# Designing a nanobody against a Pseudomonas I78 family peptidase inhibitor

An aspartate near the end of a helix stands out on the target, an I78 family peptidase inhibitor from Pseudomonas. The starting nanobody surrounds it with hydrogen bonds from CDR2, the second of its three binding loops. All structures and outcomes here are computed predictions, unconfirmed by experiment.

Target sequence: MTNEEVLVVLNDLIGTAYAKSTKAQIGELTGRTRIVAPGEATTLDYDLGRIHIITGGNCLIEGFNFG

Starting nanobody: QVQLVESGGALVQPGGSLRLSCAASGFTSSDYVVRWYRQAPGKEREWVAAISSGGSFTTYEDSVKGRFTISRDDARNTVYLQMNSLKPEDTAVYYCAARELIRTPGGIYLNPAKHWGQGTQVTVSS

The predicted pose of the binder on its target:
Amino acid sequence: MTNEEVLVVLNDLIGTAYAKSTKAQIGELTGRTRIVAPGEATTLDYDLGRIHIITGGNCLIEGFNFG
Amino acid sequence: QVQLVESGGALVQPGGSLRLSCAASGFTSSDYVVRWYRQAPGKEREWVAAISSGGSFTTYEDSVKGRFTISRDDARNTVYLQMNSLKPEDTAVYYCAARELIRTPGGIYLNPAKHWGQGTQVTVSS
């Protein structure tokens, strides 16, 4: 699954609440294993396959990026 | 020109039901998130319900869970809020708001700019 295809799959999660299950849900939807929650520590490397979850106020999902 | 127009607000008795509509026009694509908000007199506007751009995910504020249902009909560019078991504390002006999705090669994000409707009054009183 390409990064572009991943963004299509994750599109419908944007604007929903972030929950403890969200990382597992993203892994199931995308097949990706490296998923970073908001505020979670990451390794210092740059990984184009790693998904970062972006949240706003009240823990709503505001977007996703790679790196 | 993006426009959101709410309708369906009325005076109803406690325990009654209403369906609000949020008609959207002027979007260049169907990729937008819609949320319902409400504002009671003398209070701050509060979030009520949200629906994702594809309609697969809905979320609700705790006080309305099990009573309100948000849905969308993309063929009509309209989002609905079905309100059942209405209580006097549901009395408010109800607003819909939309945010478009921004797509880039490196990610996807909600546009920080909101588009608001003008509001529709819901009054729950005996």

Residues are numbered sequentially along each chain, without an antibody numbering scheme, making that aspartate the target's Asp12. Beside it, binder Val33 in CDR1 rests against target Gly15. CDR3 pairs its backbone with a target strand at Glu62, Phe64 and Phe66, while its Ile108 and Leu110 cover target Ile14. Each candidate is built on and compared with the reference, the best design so far. Substitutions always refer to the binder.

1. D31N with T104D leaves predicted binding about the same. In CDR1, Asp31 only grazes target Asn11, whereas Asn31 hydrogen-bonds to it, as an amide readily can. Position 104 in CDR3 stays at the fringe of target Leu7. The added bond brings the pair no evident advantage, and the starting design remains the reference.

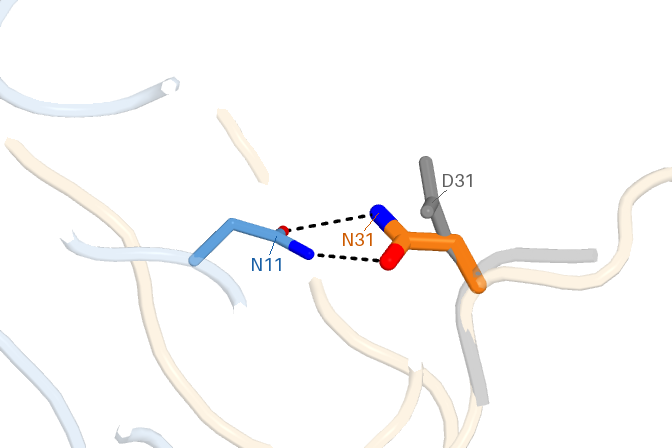
D31N is shown near target Asn11, with the old side chain gray, the new one orange and the target's residues blue. The close-ups each come from a single predicted structure, whose polar contacts are dashed; the text goes by what most predictions agree on, which may be fewer bonds.

2. G54S also makes no appreciable difference to expected binding. Ser54 in CDR2 keeps glycine's backbone hydrogen bond to target Asp12 and adds another through its hydroxyl. However, binder Ser56 loses its backbone bond to that aspartate, so gain and loss may cancel. The reference is unchanged.

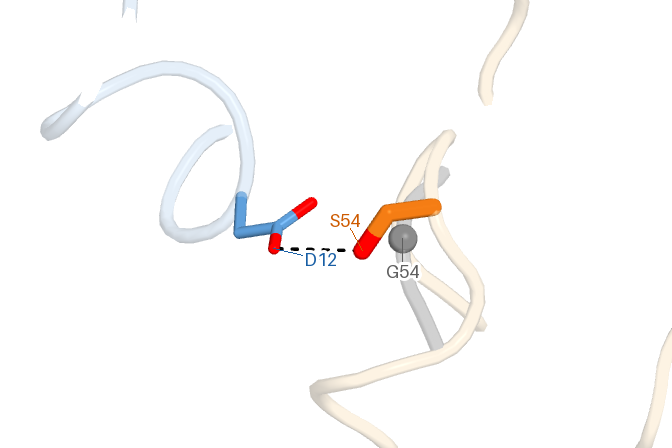
G54S is shown beside target Asp12.

3. With S52R and Y109H, the candidate is expected to be a weaker binder. In the reference, Ser52 in CDR2 hydrogen-bonds to the side chain and backbone of target Asp12, and Tyr109 in CDR3 lies against target Ile54 and Asn65. The candidate cannot be placed reliably on the target, so its contacts are unknown. Arginine may be too bulky here despite its complementary charge, but either substitution could be responsible. Both are dropped.

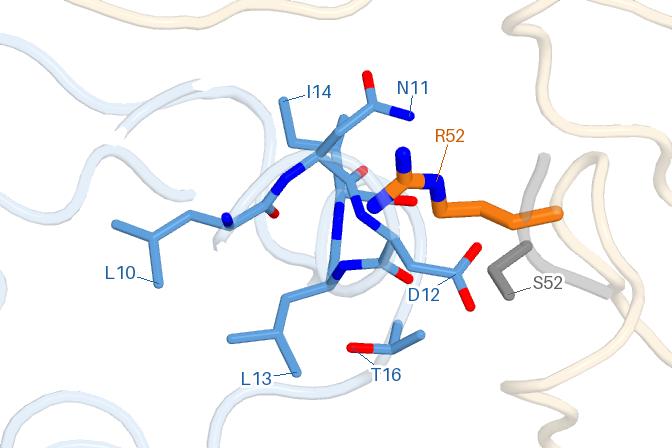
S52R is laid onto the earlier design's pose, near target Asn11, Asp12, Leu13 and Ile14.

4. G54S, F57R, L101I and T104D together give what is expected to be a stronger binder. In CDR3, Leu101 only brushes target Asn11 and Ile14, while Ile101 settles against Ile14, a good hydrophobic match. Arg57 in CDR2 covers target Asp12, Leu13 and Thr16 as phenylalanine does, and brings positive charge near the aspartate. Ser54 repeats the hydrogen-bond exchange of candidate 2, and Asp104 remains peripheral. This comparison cannot divide the credit, and all four substitutions enter the new reference.

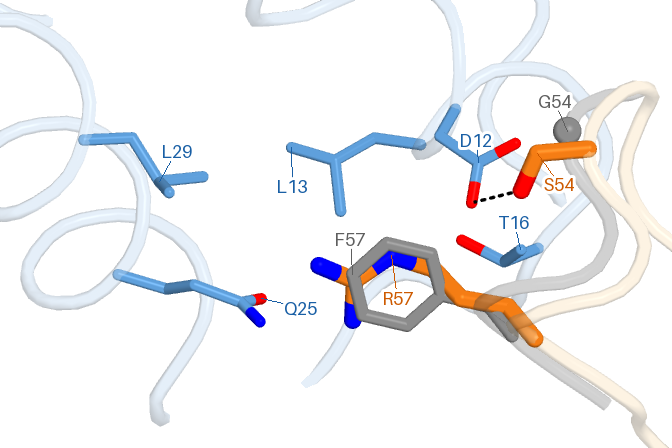
F57R and G54S appear with target Asp12, Leu13, Thr16, Gln25 and Leu29.

5. S52N alone is predicted to strengthen binding. In the current reference, Ser52 touches target Asp12 and bonds to its side chain; Asn52 bonds to its backbone instead. The longer amide may reach that backbone more comfortably. Binder Ser54 loses its backbone bond to Asp12, though, and binder Arg103 its bond to target Asn11, so the contacts explain the gain only partly. Asn52 is carried forward.

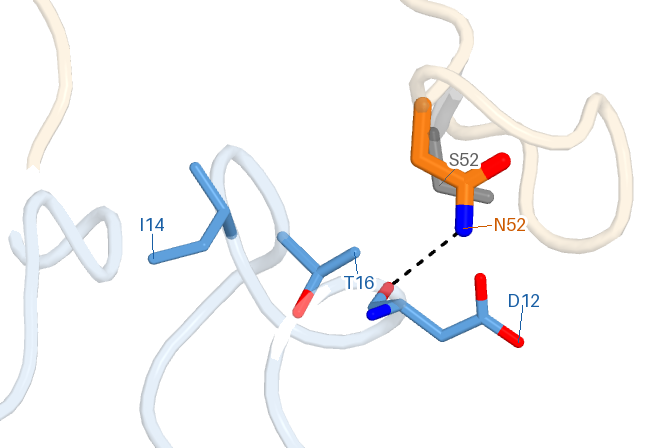
S52N is shown among target Asp12, Ile14 and Thr16.

6. Combining R35W, D104V, G107Y and Y109Q leaves the expected strength level with the reference. Trp35 in CDR1 meets target Leu60 as arginine does, and Val104 stays marginal. Within CDR3, Tyr107 gains packing against target Asn65, while Gln109 gives up tyrosine's contact with target Ile54 and Asn65. Binder Val33 gains contact with target Gly15, but binder Gly106 loses its backbone bond to target Phe66. These changes may offset one another, and none is kept.

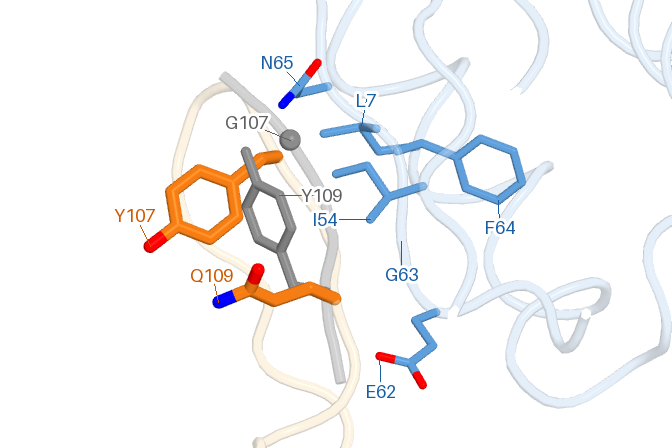
G107Y and Y109Q appear with target Leu7, Ile54 and the stretch from Glu62 to Asn65.

7. G107Y by itself is expected to bind about as well as the reference. Where glycine only skims the target strand, tyrosine lies against target Ile54, Phe64 and Asn65. Binder Arg103 regains its bond to target Asn11, while binder Gly106 trades its pairing with target Phe66 for a bond to target Glu4. The ring's extra packing plausibly comes at the expense of strand pairing. Gly107 stays.

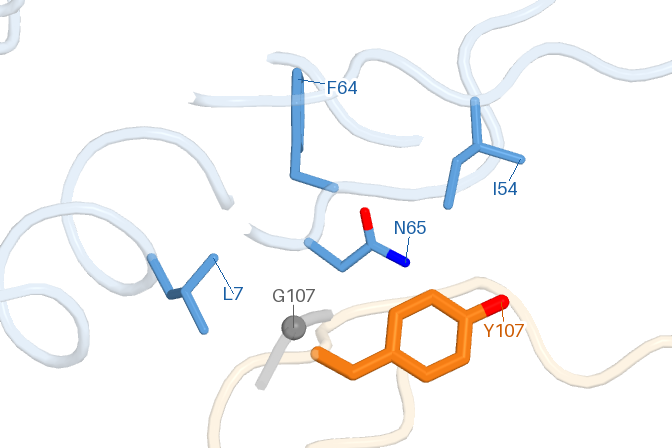
G107Y is shown with target Leu7, Ile54, Phe64 and Asn65.

8. N52L is expected to make a far weaker binder. Asn52 hydrogen-bonds to the backbone of target Asp12, but with leucine no trustworthy bound arrangement emerges. Leucine is similar in size and its side chain cannot hydrogen-bond, which suggests that this position needs polarity as well as fit. The reference keeps asparagine.

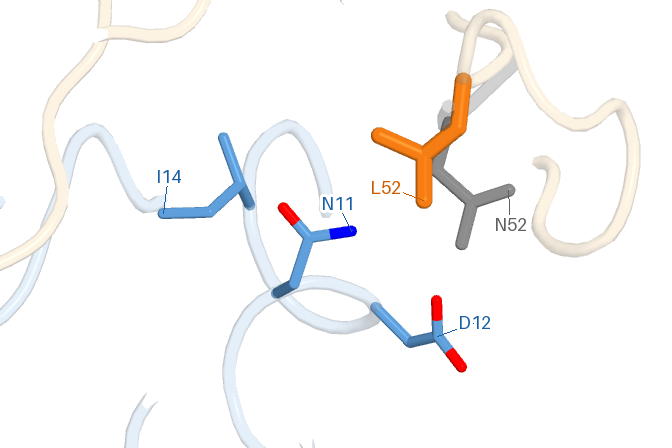
N52L is shown near target Asn11, Asp12 and Ile14.

9. Pairing D31N with T58S yields a predicted stronger binder. Position 31 hydrogen-bonds to target Asn11 both before and after, and position 58 in CDR2 has no lasting target contact in either form. The gains lie elsewhere: binder Arg35 forms a salt bridge with target Glu62, and framework Trp47 meets target Leu60. A small shift in how the nanobody sits could account for this, although neither substitution is isolated. Both join the reference.

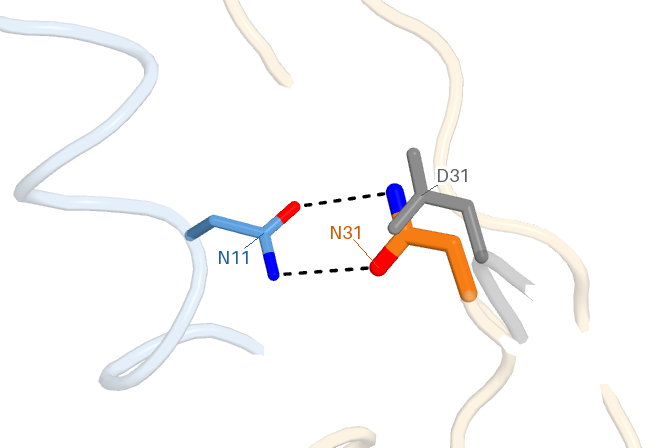
D31N is shown next to target Asn11.

10. With K114A, the nanobody is expected to be a stronger binder. Neither lysine nor alanine at this CDR3 position steadily touches the target. Nevertheless, binder Val33 now rests on target Gly15, binder Arg35 bonds to that glycine's backbone, and binder Thr59 bonds to the backbone of target Ala17. The effect appears indirect, perhaps because removing a long, charged side chain lets the loops settle differently. This candidate becomes the reference.

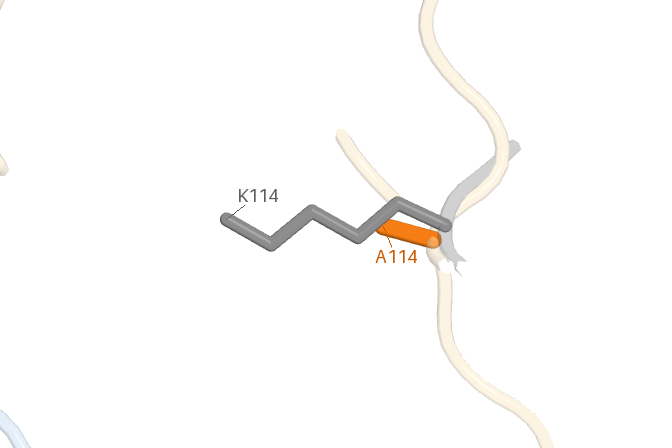
K114A is shown with no target residue close enough to draw.

11. I101L, a return to the starting residue, weakens predicted binding. Both isomers contact target Ile14, but with leucine, binder Arg35 loses its bond to the backbone of target Gly15, even as binder Arg103 gains one to target Asn11. Isoleucine branches closer to the backbone and may hold the neighbourhood in a better shape. The result hints that L101I contributes in candidate 4, and Ile101 stays.

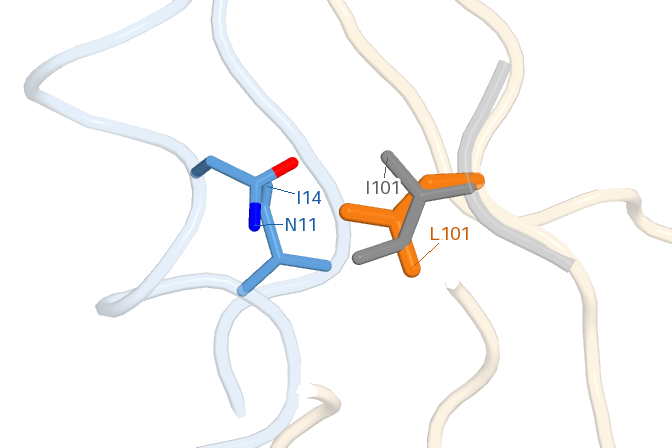
I101L appears beside target Asn11 and Ile14.

12. R99K has essentially no effect on expected strength. Lysine preserves the salt bridge from CDR3 to target Glu62, suggesting that either positive side chain serves. New contacts from binder Arg35, Ala50 and Arg57 to target Ile61, Thr16 and Ala17, respectively, bring no net benefit. The reference retains Arg99.

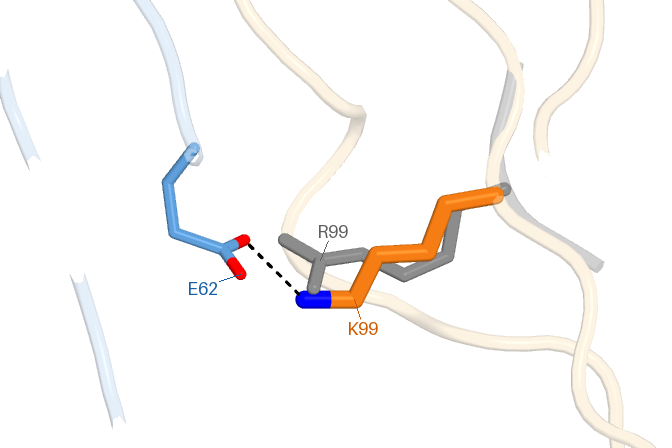
R99K is shown with target Glu62.

13. The candidate carrying N31S, A50Q, S54N and R103N is expected to be a much weaker binder. Ser31 loses the bond to target Asn11, and Asn103 gives up most of arginine's contact with target Leu7, though Asn54 still bonds to target Asp12. In CDR2, Gln50 presses against target Gly15 and bonds to its backbone, which alanine hardly reaches. Meanwhile, binder Val33 loses its packing against target Ile14 and Gly15, and binder Arg35 its bond to Gly15. Glutamine may crowd out these neighbours, but its effect is not isolated. All four are discarded.

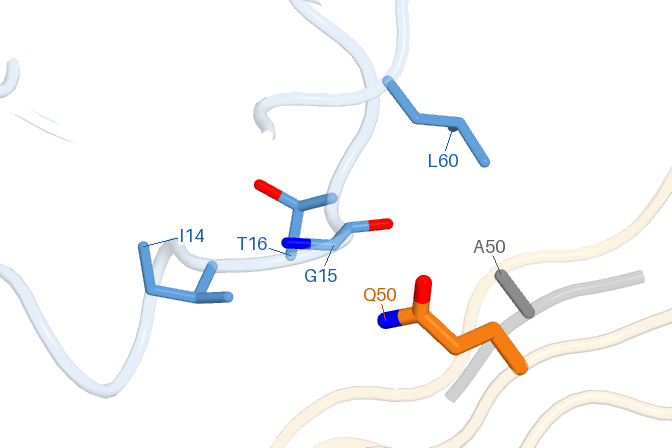
A50Q is shown among target Ile14, Gly15, Thr16 and Leu60.

14. V33L plus G107I gives a weaker predicted binder. Leu33 keeps valine's contact with target Ile14 but not Gly15, while Ile107 adds packing against target Asn65. Binder Arg35 loses its interactions with target Gly15, Leu60 and Glu62, and new contacts with target Glu4, Val8 and Asn11 apparently fail to compensate. The added bulk may tilt the nanobody, and neither substitution is kept.

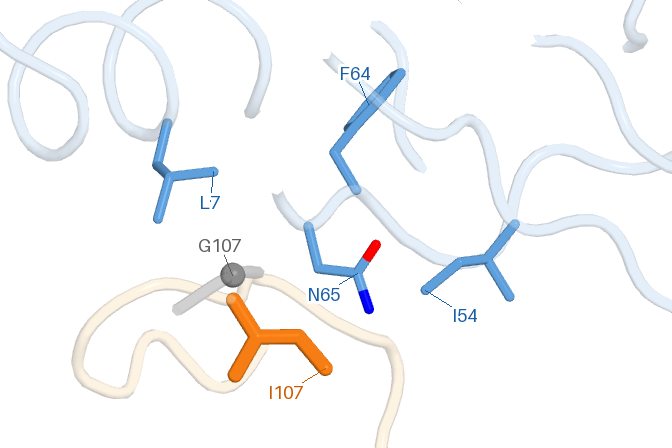
G107I appears with target Leu7, Ile54, Phe64 and Asn65.

15. N31L, R57K, P105L and Y109W together sharply reduce expected binding. Leu31 cannot make asparagine's hydrogen bond to target Asn11. Lys57 keeps contact with target Leu13 and adds Thr16, while CDR3 positions 105 and 109 remain at the margin. Binder Val33 loses its packing against target Gly15, and binder Arg35 its bond there. The losses at Asn11 and Gly15 are plausible causes, but no single substitution can be blamed. The reference stands.

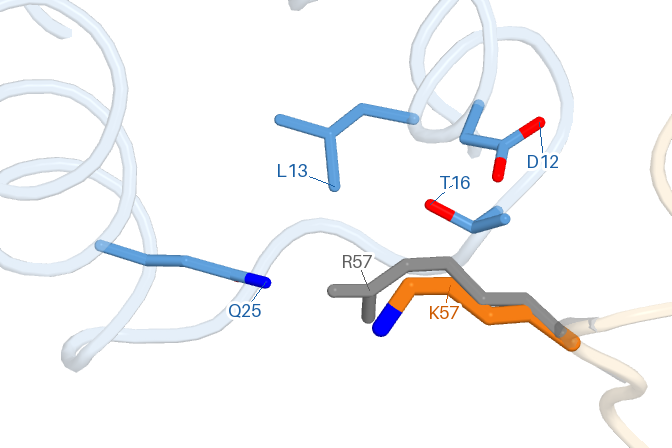
R57K is shown near target Asp12, Leu13, Thr16 and Gln25.

16. N52E is expected to produce a far weaker binder. Glutamate reaches target Thr16, but replaces asparagine's bond to the backbone of target Asp12 with a negative charge close to that aspartate. Binder Ser54 also loses its bond to Asp12, and binder Arg57 its contact with target Leu13. Repulsion probably unsettles CDR2, and Asn52 is retained.

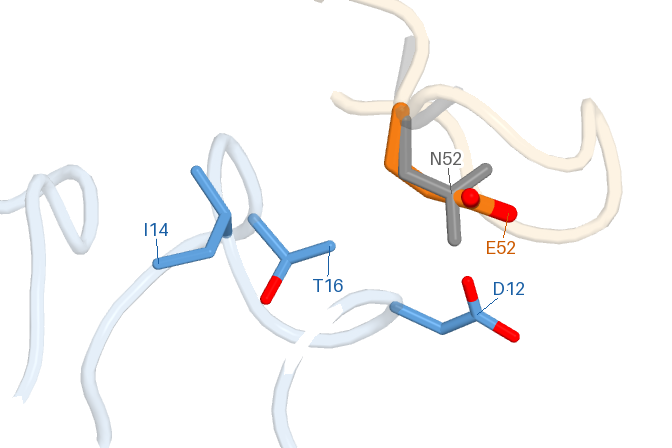
N52E appears among target Asp12, Ile14 and Thr16.

17. V33I leaves the nanobody on a par with the reference in predicted strength. Isoleucine covers target Ile14 and Gly15 just as valine does. Both branch at the first side-chain carbon, which may preserve the fit while the extra carbon adds little. Val33 stays.

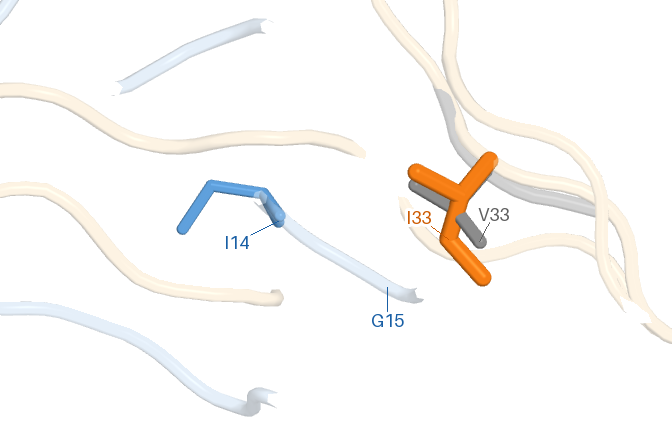
V33I is shown beside target Ile14 and Gly15.

The best design overall is candidate 10, carrying D31N, S52N, G54S, F57R, T58S, L101I, T104D and K114A. It is expected to be a far stronger binder than the start, and its interface is modelled with confidence.

Final sequence: QVQLVESGGALVQPGGSLRLSCAASGFTSSNYVVRWYRQAPGKEREWVAAINSSGSRSTYEDSVKGRFTISRDDARNTVYLQMNSLKPEDTAVYYCAAREIIRDPGGIYLNPAAHWGQGTQVTVSS

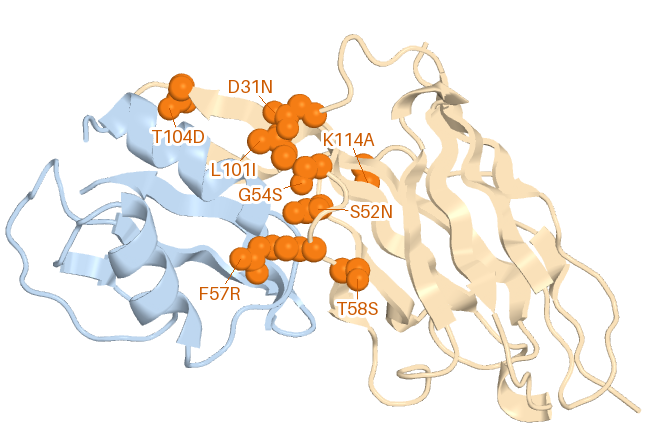
The whole final complex is shown with the target pale blue, the binder pale orange and side chains that differ from the start as orange spheres.

Against this target, the predictions favor compact, neutral hydrogen-bonding side chains around its Asn11 and Asp12. Binder Asn31 and Ser53 serve the former, and Asn52, Ser54 and Ser56 the latter. Position 52 gives the clearest lesson: asparagine is preferred to serine, while hydrophobic leucine and acidic glutamate are strongly disfavored.

Target Ile14 suits branched hydrophobic partners, supplied by binder Val33, Ile101, Ile108 and Leu110. Valine or isoleucine serves at 33, and isoleucine is preferred to leucine at 101. Target Glu62 pairs with positive charge from binder Arg35 and from arginine or lysine at 99. Binder Gly106, Ile108 and Leu110 provide the backbone pairing with the target strand, although no candidate tests replacements for them.

The predictions also favor preserving the bond from binder Arg35 to the backbone of target Gly15, which is lost in every candidate that falls behind candidate 10 in direct comparison. Extra bulk at binder positions 50 and 107 brings no predicted gain in the combinations tried, so the thing to avoid is adding contact at the cost of the existing fit.